# Shaping a minibinder for an acetyltransferase

The target is an acetyltransferase: MDATVGLFPPFTSDFGRSIRFGRNVFINSGCRFQDQGGLTIGDGALIGHNTVIATLNHAMDPARRADLEPAPVVIGKDVWIGSNSTVTPGVTIGDGAVIGAGSVVTRDIPAGTAAVGSPARVVREVLPG

The starting minibinder is: SEEELFEEFLKMAKSGGLDLEDEKEMKAIKAAFEVIMSSDLSYEEILEEFEMAVPFLKRILSQ

The predicted pose of the binder on its target:
């Protein structure tokens, strides 16, 4: 883990070795990252308290529901994820995006936008386009 | 009150080096405030989000 990463305990990951951290990443306390499906966190990302990131899905076929399918999550550069949020498998959050606290992100979030809610929906641009 | 929280956020933003007289920066500050306030947070949680918002805004506005 890069020495510029601020990680505040308690912190839980399933394997802890499949996360790629950029520089100057800050992860506040209580976060739980499931990293088996792949997790990239870009430079300067700010992740608030008690945020969960999932990277594995159950199979869509009911006969195979117990199977886990990897779906990597990518957190862009300079992303801010508010506290108590959940990011579901396969999501990409674009550079400079903001996720409001308490959100459940089930779809990709465009760069430079803010999304809130469960499910999270884009509500505005953070930087004027 | 929400007005008091906004004034507190503006003080933190100014102290953190953001320019409250720049229209682009002020729009970004207001956008971040609205995102924070749209969440169901306690007063202490709101203040913690303000503290993260300032460095976030500095990073995205410097690009």
């Amino acid at each position: 883990m890069d020495a510029t990463v601020g990680l505040f305990p308690p912190f839980t990951s399933d394997f802890g070795r499949s996360i790629r951290f950029g520089r100057n990443v800050f992860i506040n306390s209580g976060c739980r990252f499931q990293d088996q499906g792949g997790l990239t966190i870009g430079d300067g990302a700010l992740i608030g308290h008690n945020t969960v990131i999932a990277t594995l899905n159950h199979a869509m076929d009911p006969a195979r529901r117990a199977d886990l399918e990897p779906a990597p999550v990518v957190i862009g550069k300079d992303v801010w994820i508010g506290s108590n949020s959940t990011v579901t498998p396969g999501v990409t959050i674009g550079d400079g995006a903001v996720i409001g606290a308490g959100s459940v992100v089930t779809r990709d979030i465009p760069a430079g936008t803010a999304a809130v809610g469960s499910p999270a929906r884009v509500v505005r641009e953070v930087l004027p386009g | 009150s929400e007005e008091e929280l906004f004034e507190e956020f503006l003080k933190m933003a100014k102290s953190g080096g953001l320019d409250l007289e720049d229209e682009k920066e002020m729009k970004a500050i207001k956008a971040a405030f609205e995102v924070i306030m749209s969440s169901d947070l306690s007063y202490e949680e709101i203040l913690e989000e303000f503290e993260m918002a300032v460095p976030f805004l500095k990073r995205i506005l410097s690009q």

Every structure and binding outcome here is a computed prediction, and none has been measured.

## Helix 3 and the contacts around helix 2

Round 1 makes the swap R59→L in the binder's helix 3, where the arginine lies against the target's G44 and L46 and hydrogen-bonds to the G44 backbone. Predicted binding is weaker, so the starting design remains the template, the best design so far and the basis for the next swap. The variant has no reliable pose, but leucine's side chain cannot donate a hydrogen bond, which may account for the loss.

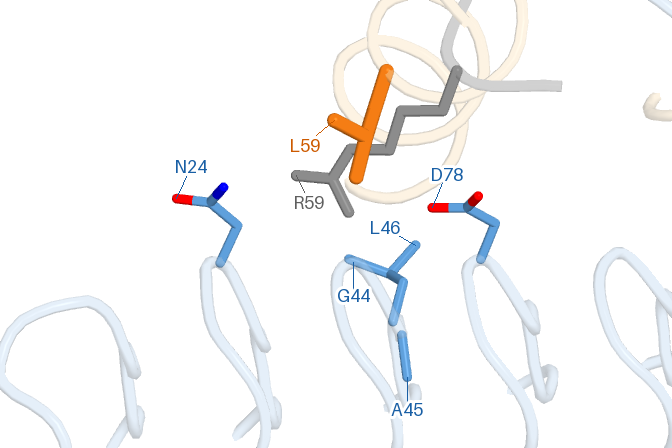
Binder swap R59→L, with the old side chain in gray, the new one in orange, and target residues including G44 and L46 in blue. Throughout, dashed lines are the polar contacts of just the one model drawn; a bond that most other predictions lack is treated as absent in the text.

Round 2 tries E34→L in helix 2, replacing a glutamate that forms a salt bridge with the target's R124. This is expected to reduce affinity. Where the leucine ends up is uncertain, though it has no charge to offer the arginine, and that pairing probably matters.

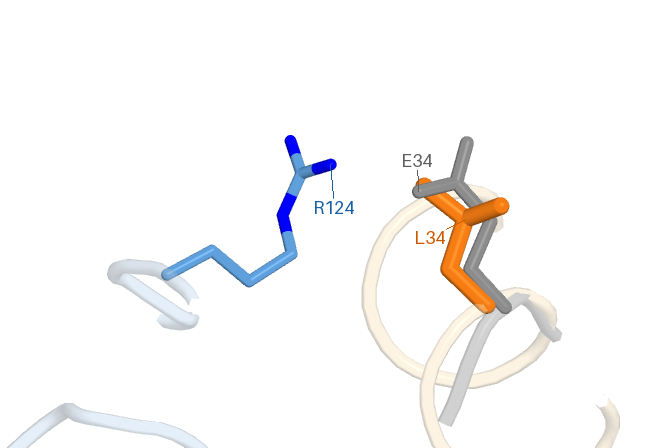
Binder swap E34→L beside the target's R124.

In round 3, A53→E changes a helix 3 alanine that rests on the target's W80. The predicted effect is negative. No dependable placement emerges; plausibly, a longer, charged side chain is hard to fit so close to the tryptophan ring.

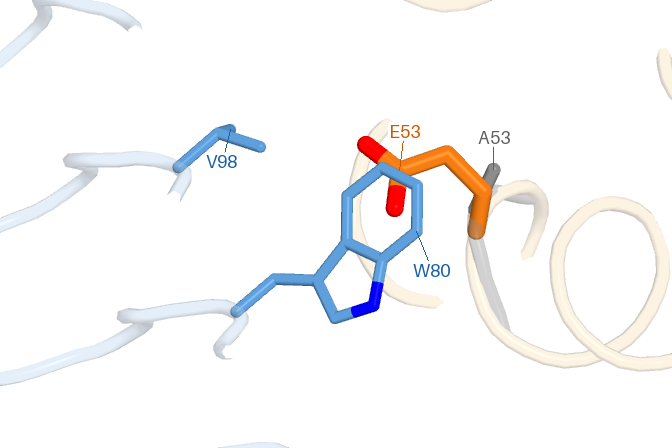
Binder swap A53→E, laid onto the template's pose, with the target's W80 and V98.

Round 4 moves to the loop between helices 2 and 3 with S39→R. The serine touches the target's A101 and hydrogen-bonds to its backbone. The variant is predicted to bind more weakly. Its contacts are unresolved, but arginine may be too long to reproduce such a close approach to the backbone.

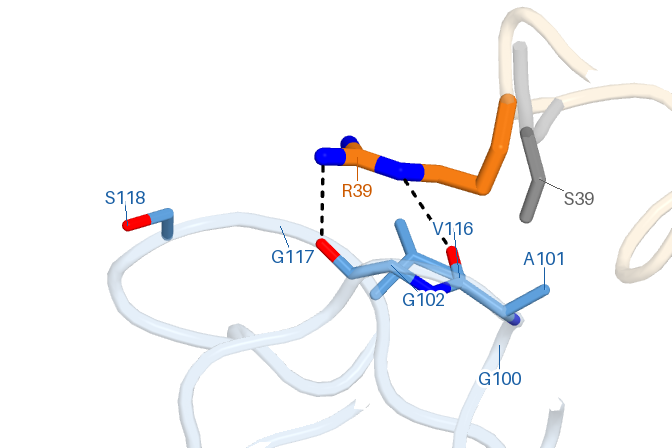
Binder swap S39→R near target residues including G100, A101 and V116.

Round 5 pairs E34→W with M52→K. The glutamate is the partner of the target's R124, while the methionine, in helix 3, nestles among the target's F26, L46, I47 and W80. The result is a predicted loss, and the template is unchanged. There is no trustworthy pose to inspect. Removing a salt bridge and putting a charge into a greasy patch could each be costly, and this round cannot separate them.

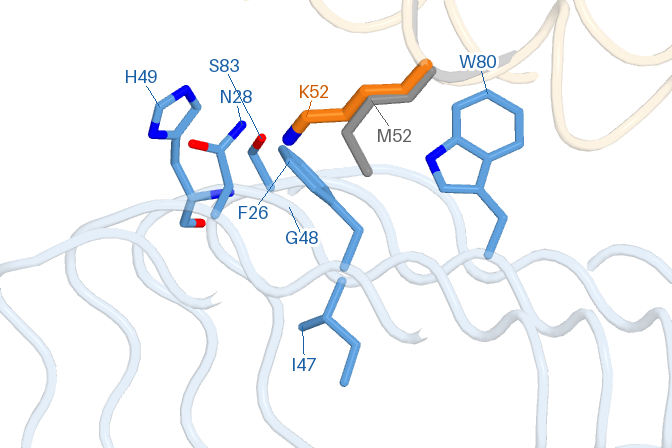
Binder swap M52→K, laid onto the template's pose, among target residues including F26, I47 and W80.

## Around the target's W80 and A101

Round 6 makes A53→G, removing the methyl group that leans on the target's W80. Predicted binding is much stronger, and this variant becomes the template. The glycine only grazes W80, so its own contacts do not explain the gain. Glycine usually destabilizes a helix, but here it may give the ring room and let neighboring binder residues settle better. A shortage of space would also fit the result with glutamate.

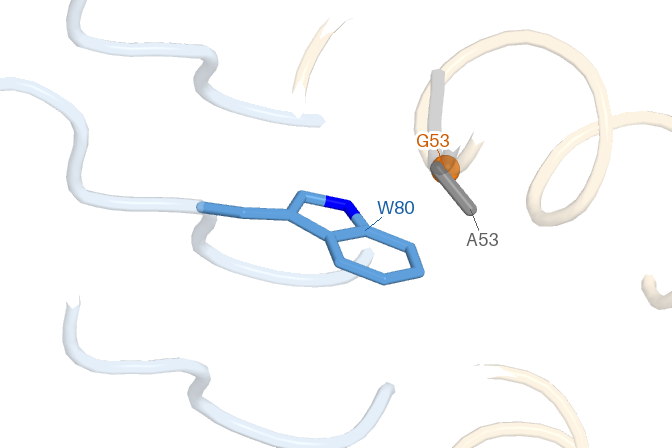
Binder swap A53→G next to the target's W80.

Round 7 combines I36→F and S39→I. The helix 2 isoleucine sits against the target's W80, and the loop serine bonds to the backbone of the target's A101. Together the swaps are expected to reduce affinity sharply. The binder cannot be placed with confidence. Phenylalanine might crowd W80, and isoleucine at 39 lacks serine's hydroxyl, but neither swap can be blamed alone.

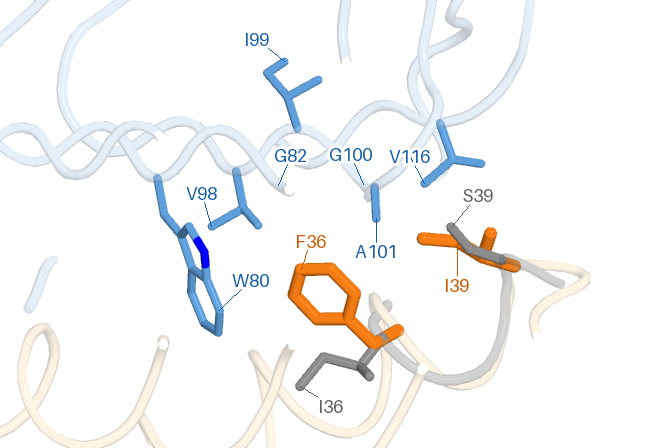
Binder swaps I36→F and S39→I with target residues including W80, V98 and A101.

Round 8 brings L41→F, at a loop leucine touching the target's A101, and E45→R, at a helix 3 glutamate with no consistent target contact. A large predicted loss follows. The arrangement of the complex is unclear, leaving the cause open. Extra bulk in the loop is one candidate, and the charge reversal is another.

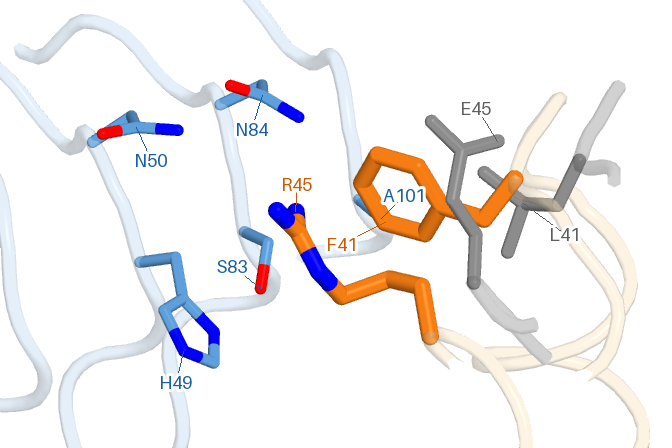
Binder swaps L41→F and E45→R near target residues including H49, S83 and A101.

## The binder's tail and the middle of helix 2

Round 9 tests Q63→M at the binder's C terminus, where the glutamine hydrogen-bonds to the target's D78. The variant is predicted to bind far more weakly. Methionine finds no lasting partner on the target. Its nonpolar side chain cannot replace the bond to aspartate, which likely contributes to the loss in this template.

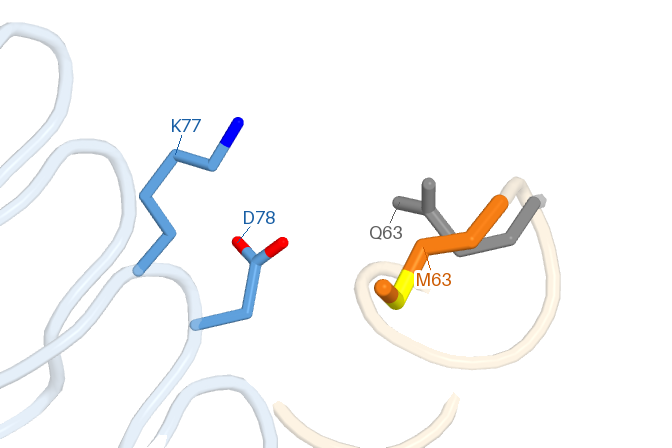
Binder swap Q63→M with the target's K77 and D78.

Round 10 makes V35→T in helix 2 and E48→D in helix 3. The valine brushes the target's V98, G100, A114, V116 and R124, and in this template the glutamate only just reaches the target's H49. Predicted binding is essentially unchanged, and neither swap is kept.

The binder's T35 now rests on the target's A114 and hydrogen-bonds to R124, while the new aspartate stays at the fringe of H49. Binder S38 gains contact with target V116, but binder A31 loses contact with target R124. These changes may simply offset one another.

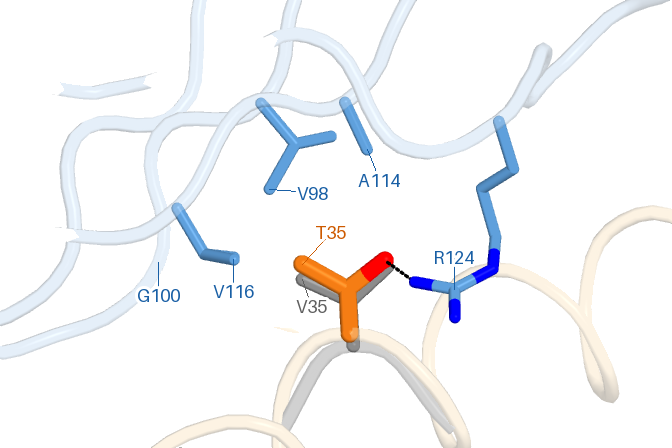
Binder swap V35→T among target residues including A114, V116 and R124.

## The hydrophobic face of helix 3

In round 11, M52→Q replaces the methionine lying among the target's F26, L46, I47 and W80. The predicted effect is strongly negative. Glutamine still touches W80 and adds a hydrogen bond to the target's S83, but gives up the rest of the patch. Farther along the helix, binder P55 and R59 lose contact with target L46, and binder F56 with target V126. A new polar bond seems a poor trade for hydrophobic packing that helps seat the helix.

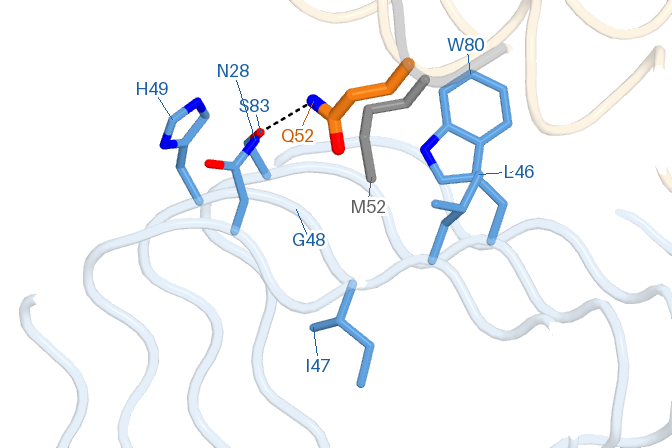
Binder swap M52→Q with target residues including L46, W80 and S83.

Round 12 tries M52→T, changing the same methionine in the same nonpolar patch. Predicted binding is much weaker than the template's, so methionine stays. This variant yields no convincing pose. Threonine is short, branched and polar, and probably cannot fill the space. The results with lysine, glutamine and threonine are all consistent with a need for a long, nonpolar side chain.

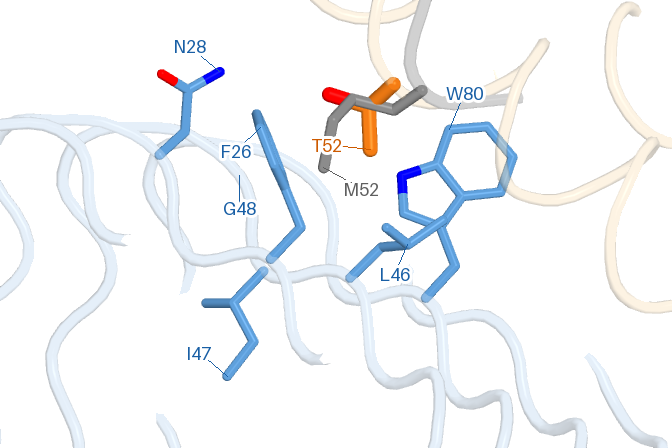
Binder swap M52→T among target residues including F26, L46, I47 and W80.

Round 13 changes two neighbors, P55→A and F56→Y. The proline contacts the target's L46, and the phenylalanine lies across the target's W80, G96, V98 and V126. The pair is expected to enhance affinity, and both swaps join G53 in the template.

Alanine keeps the L46 contact. Tyrosine retains W80, G96 and V98 and adds a hydrogen bond to the G96 backbone, although it no longer rests on V126, and binder M52 loses target I47. The hydroxyl may help by anchoring a ring that is still well packed. Alanine may help by restoring the backbone NH that proline lacks, steadying the helix. Because the swaps come together, neither gets sole credit.

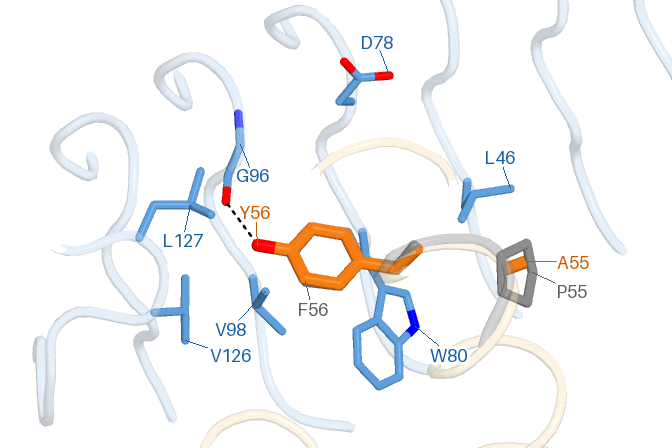
Binder swaps P55→A and F56→Y with target residues including L46, W80, G96 and V98.

## Along the target's C-terminal segment

Round 14 combines S38→E and Q63→N. The helix 2 serine skims the target's V116, and in the current template the terminal glutamine no longer has a regular partner. The variant is predicted to bind more weakly.

The new glutamate forms a salt bridge with the target's R124, while the asparagine holds no steady contact. Binder Y56 picks up target V126, but binder A31 comes away from R124. Since that arginine already pairs with binder E34, a second acid may draw it out of a favorable position, though an effect of the tail swap cannot be excluded.

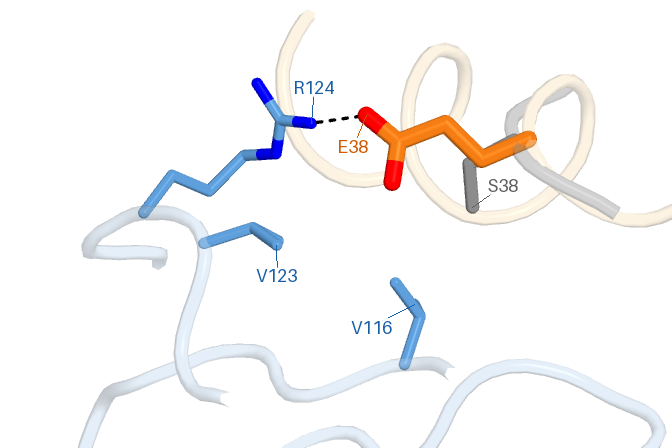
Binder swap S38→E with the target's V116, V123 and R124.

Round 15 makes K27→M, at a helix 2 lysine with no persistent target contact in this template. The predicted effect is about neutral, and the lysine is retained. Methionine reaches the target's P128, and binder Y56 touches target V126. These contacts lie near the end of the target chain and may be too peripheral to add much.

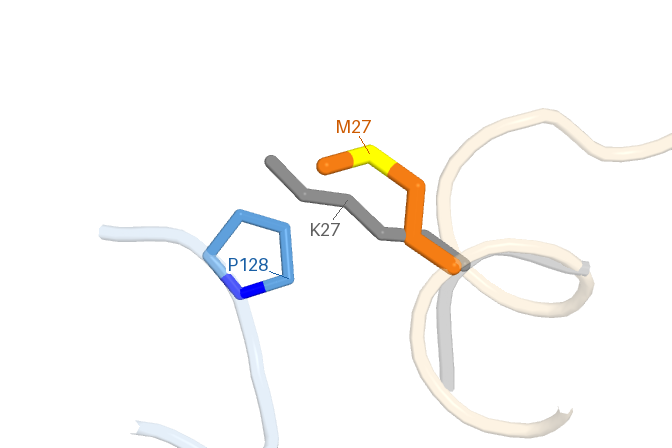
Binder swap K27→M beside the target's P128.

Round 16 pairs S38→E with D40→G. The serine lightly touches the target's V116, and the loop aspartate has no regular contact with the target. The outcome is a predicted loss, so the template stands.

The glutamate again bridges to target R124, binder A31 again loses that arginine, and binder Y56 gains target V126. The glycine engages nothing consistently. Seeing the same pattern twice casts suspicion on S38→E, but it is never tested alone, and glycine could also loosen the loop.

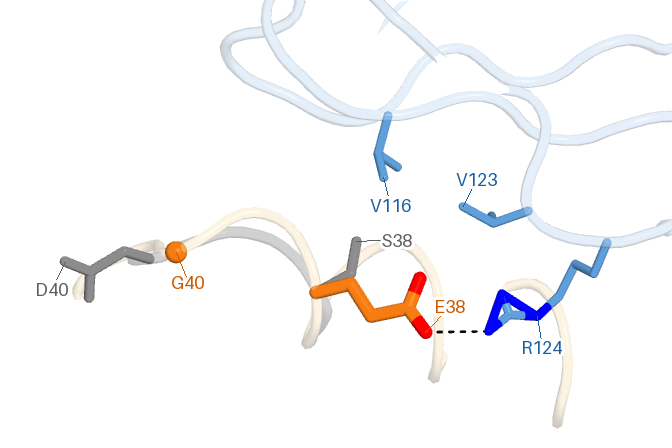
Binder swaps S38→E and D40→G with the target's V116, V123 and R124.

## The whole interface

The best design is the template from round 13, carrying A53→G, P55→A and F56→Y. Its interface is modelled with confidence, and it is predicted to bind much more tightly than the starting design.

Its sequence is: SEEELFEEFLKMAKSGGLDLEDEKEMKAIKAAFEVIMSSDLSYEEILEEFEMGVAYLKRILSQ

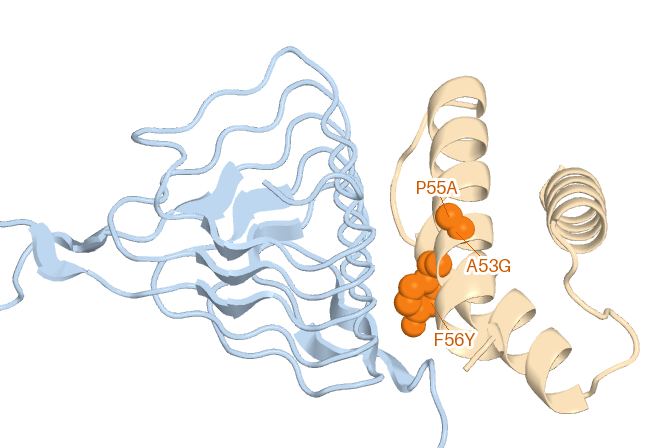
The final complex, with the target in pale blue, the binder in pale orange, and the changes A53→G, P55→A and F56→Y as orange spheres.

The predictions favor a binder whose helix 3 fits closely over the target's hydrophobic surface around L46 and W80. On the binder, that means a long, nonpolar methionine at 52 and minimal bulk at 53, where glycine does best of the residues tried. Alanine at 55 and tyrosine at 56 are favored as a pair, with the tyrosine offering both aromatic packing and a hydrogen bond to the target's G96 backbone.

Around this core, the predictions favor keeping the binder's polar anchors: E34 for target R124, the small S39 for the backbone of target A101, and R59 for the backbone of target G44. Binder I36 and L41 supply aliphatic packing against target W80 and A101, respectively, and Q63 is safest left alone, although its contact varies between templates.

They disfavor polar or charged residues at binder position 52, glutamate at 53, larger side chains at 39 and, less certainly, aromatics at 36 and 41 or an extra acid at 38. Against this target, a new hydrogen bond or salt bridge is no guarantee of stronger predicted binding, especially when existing packing is lost along the way.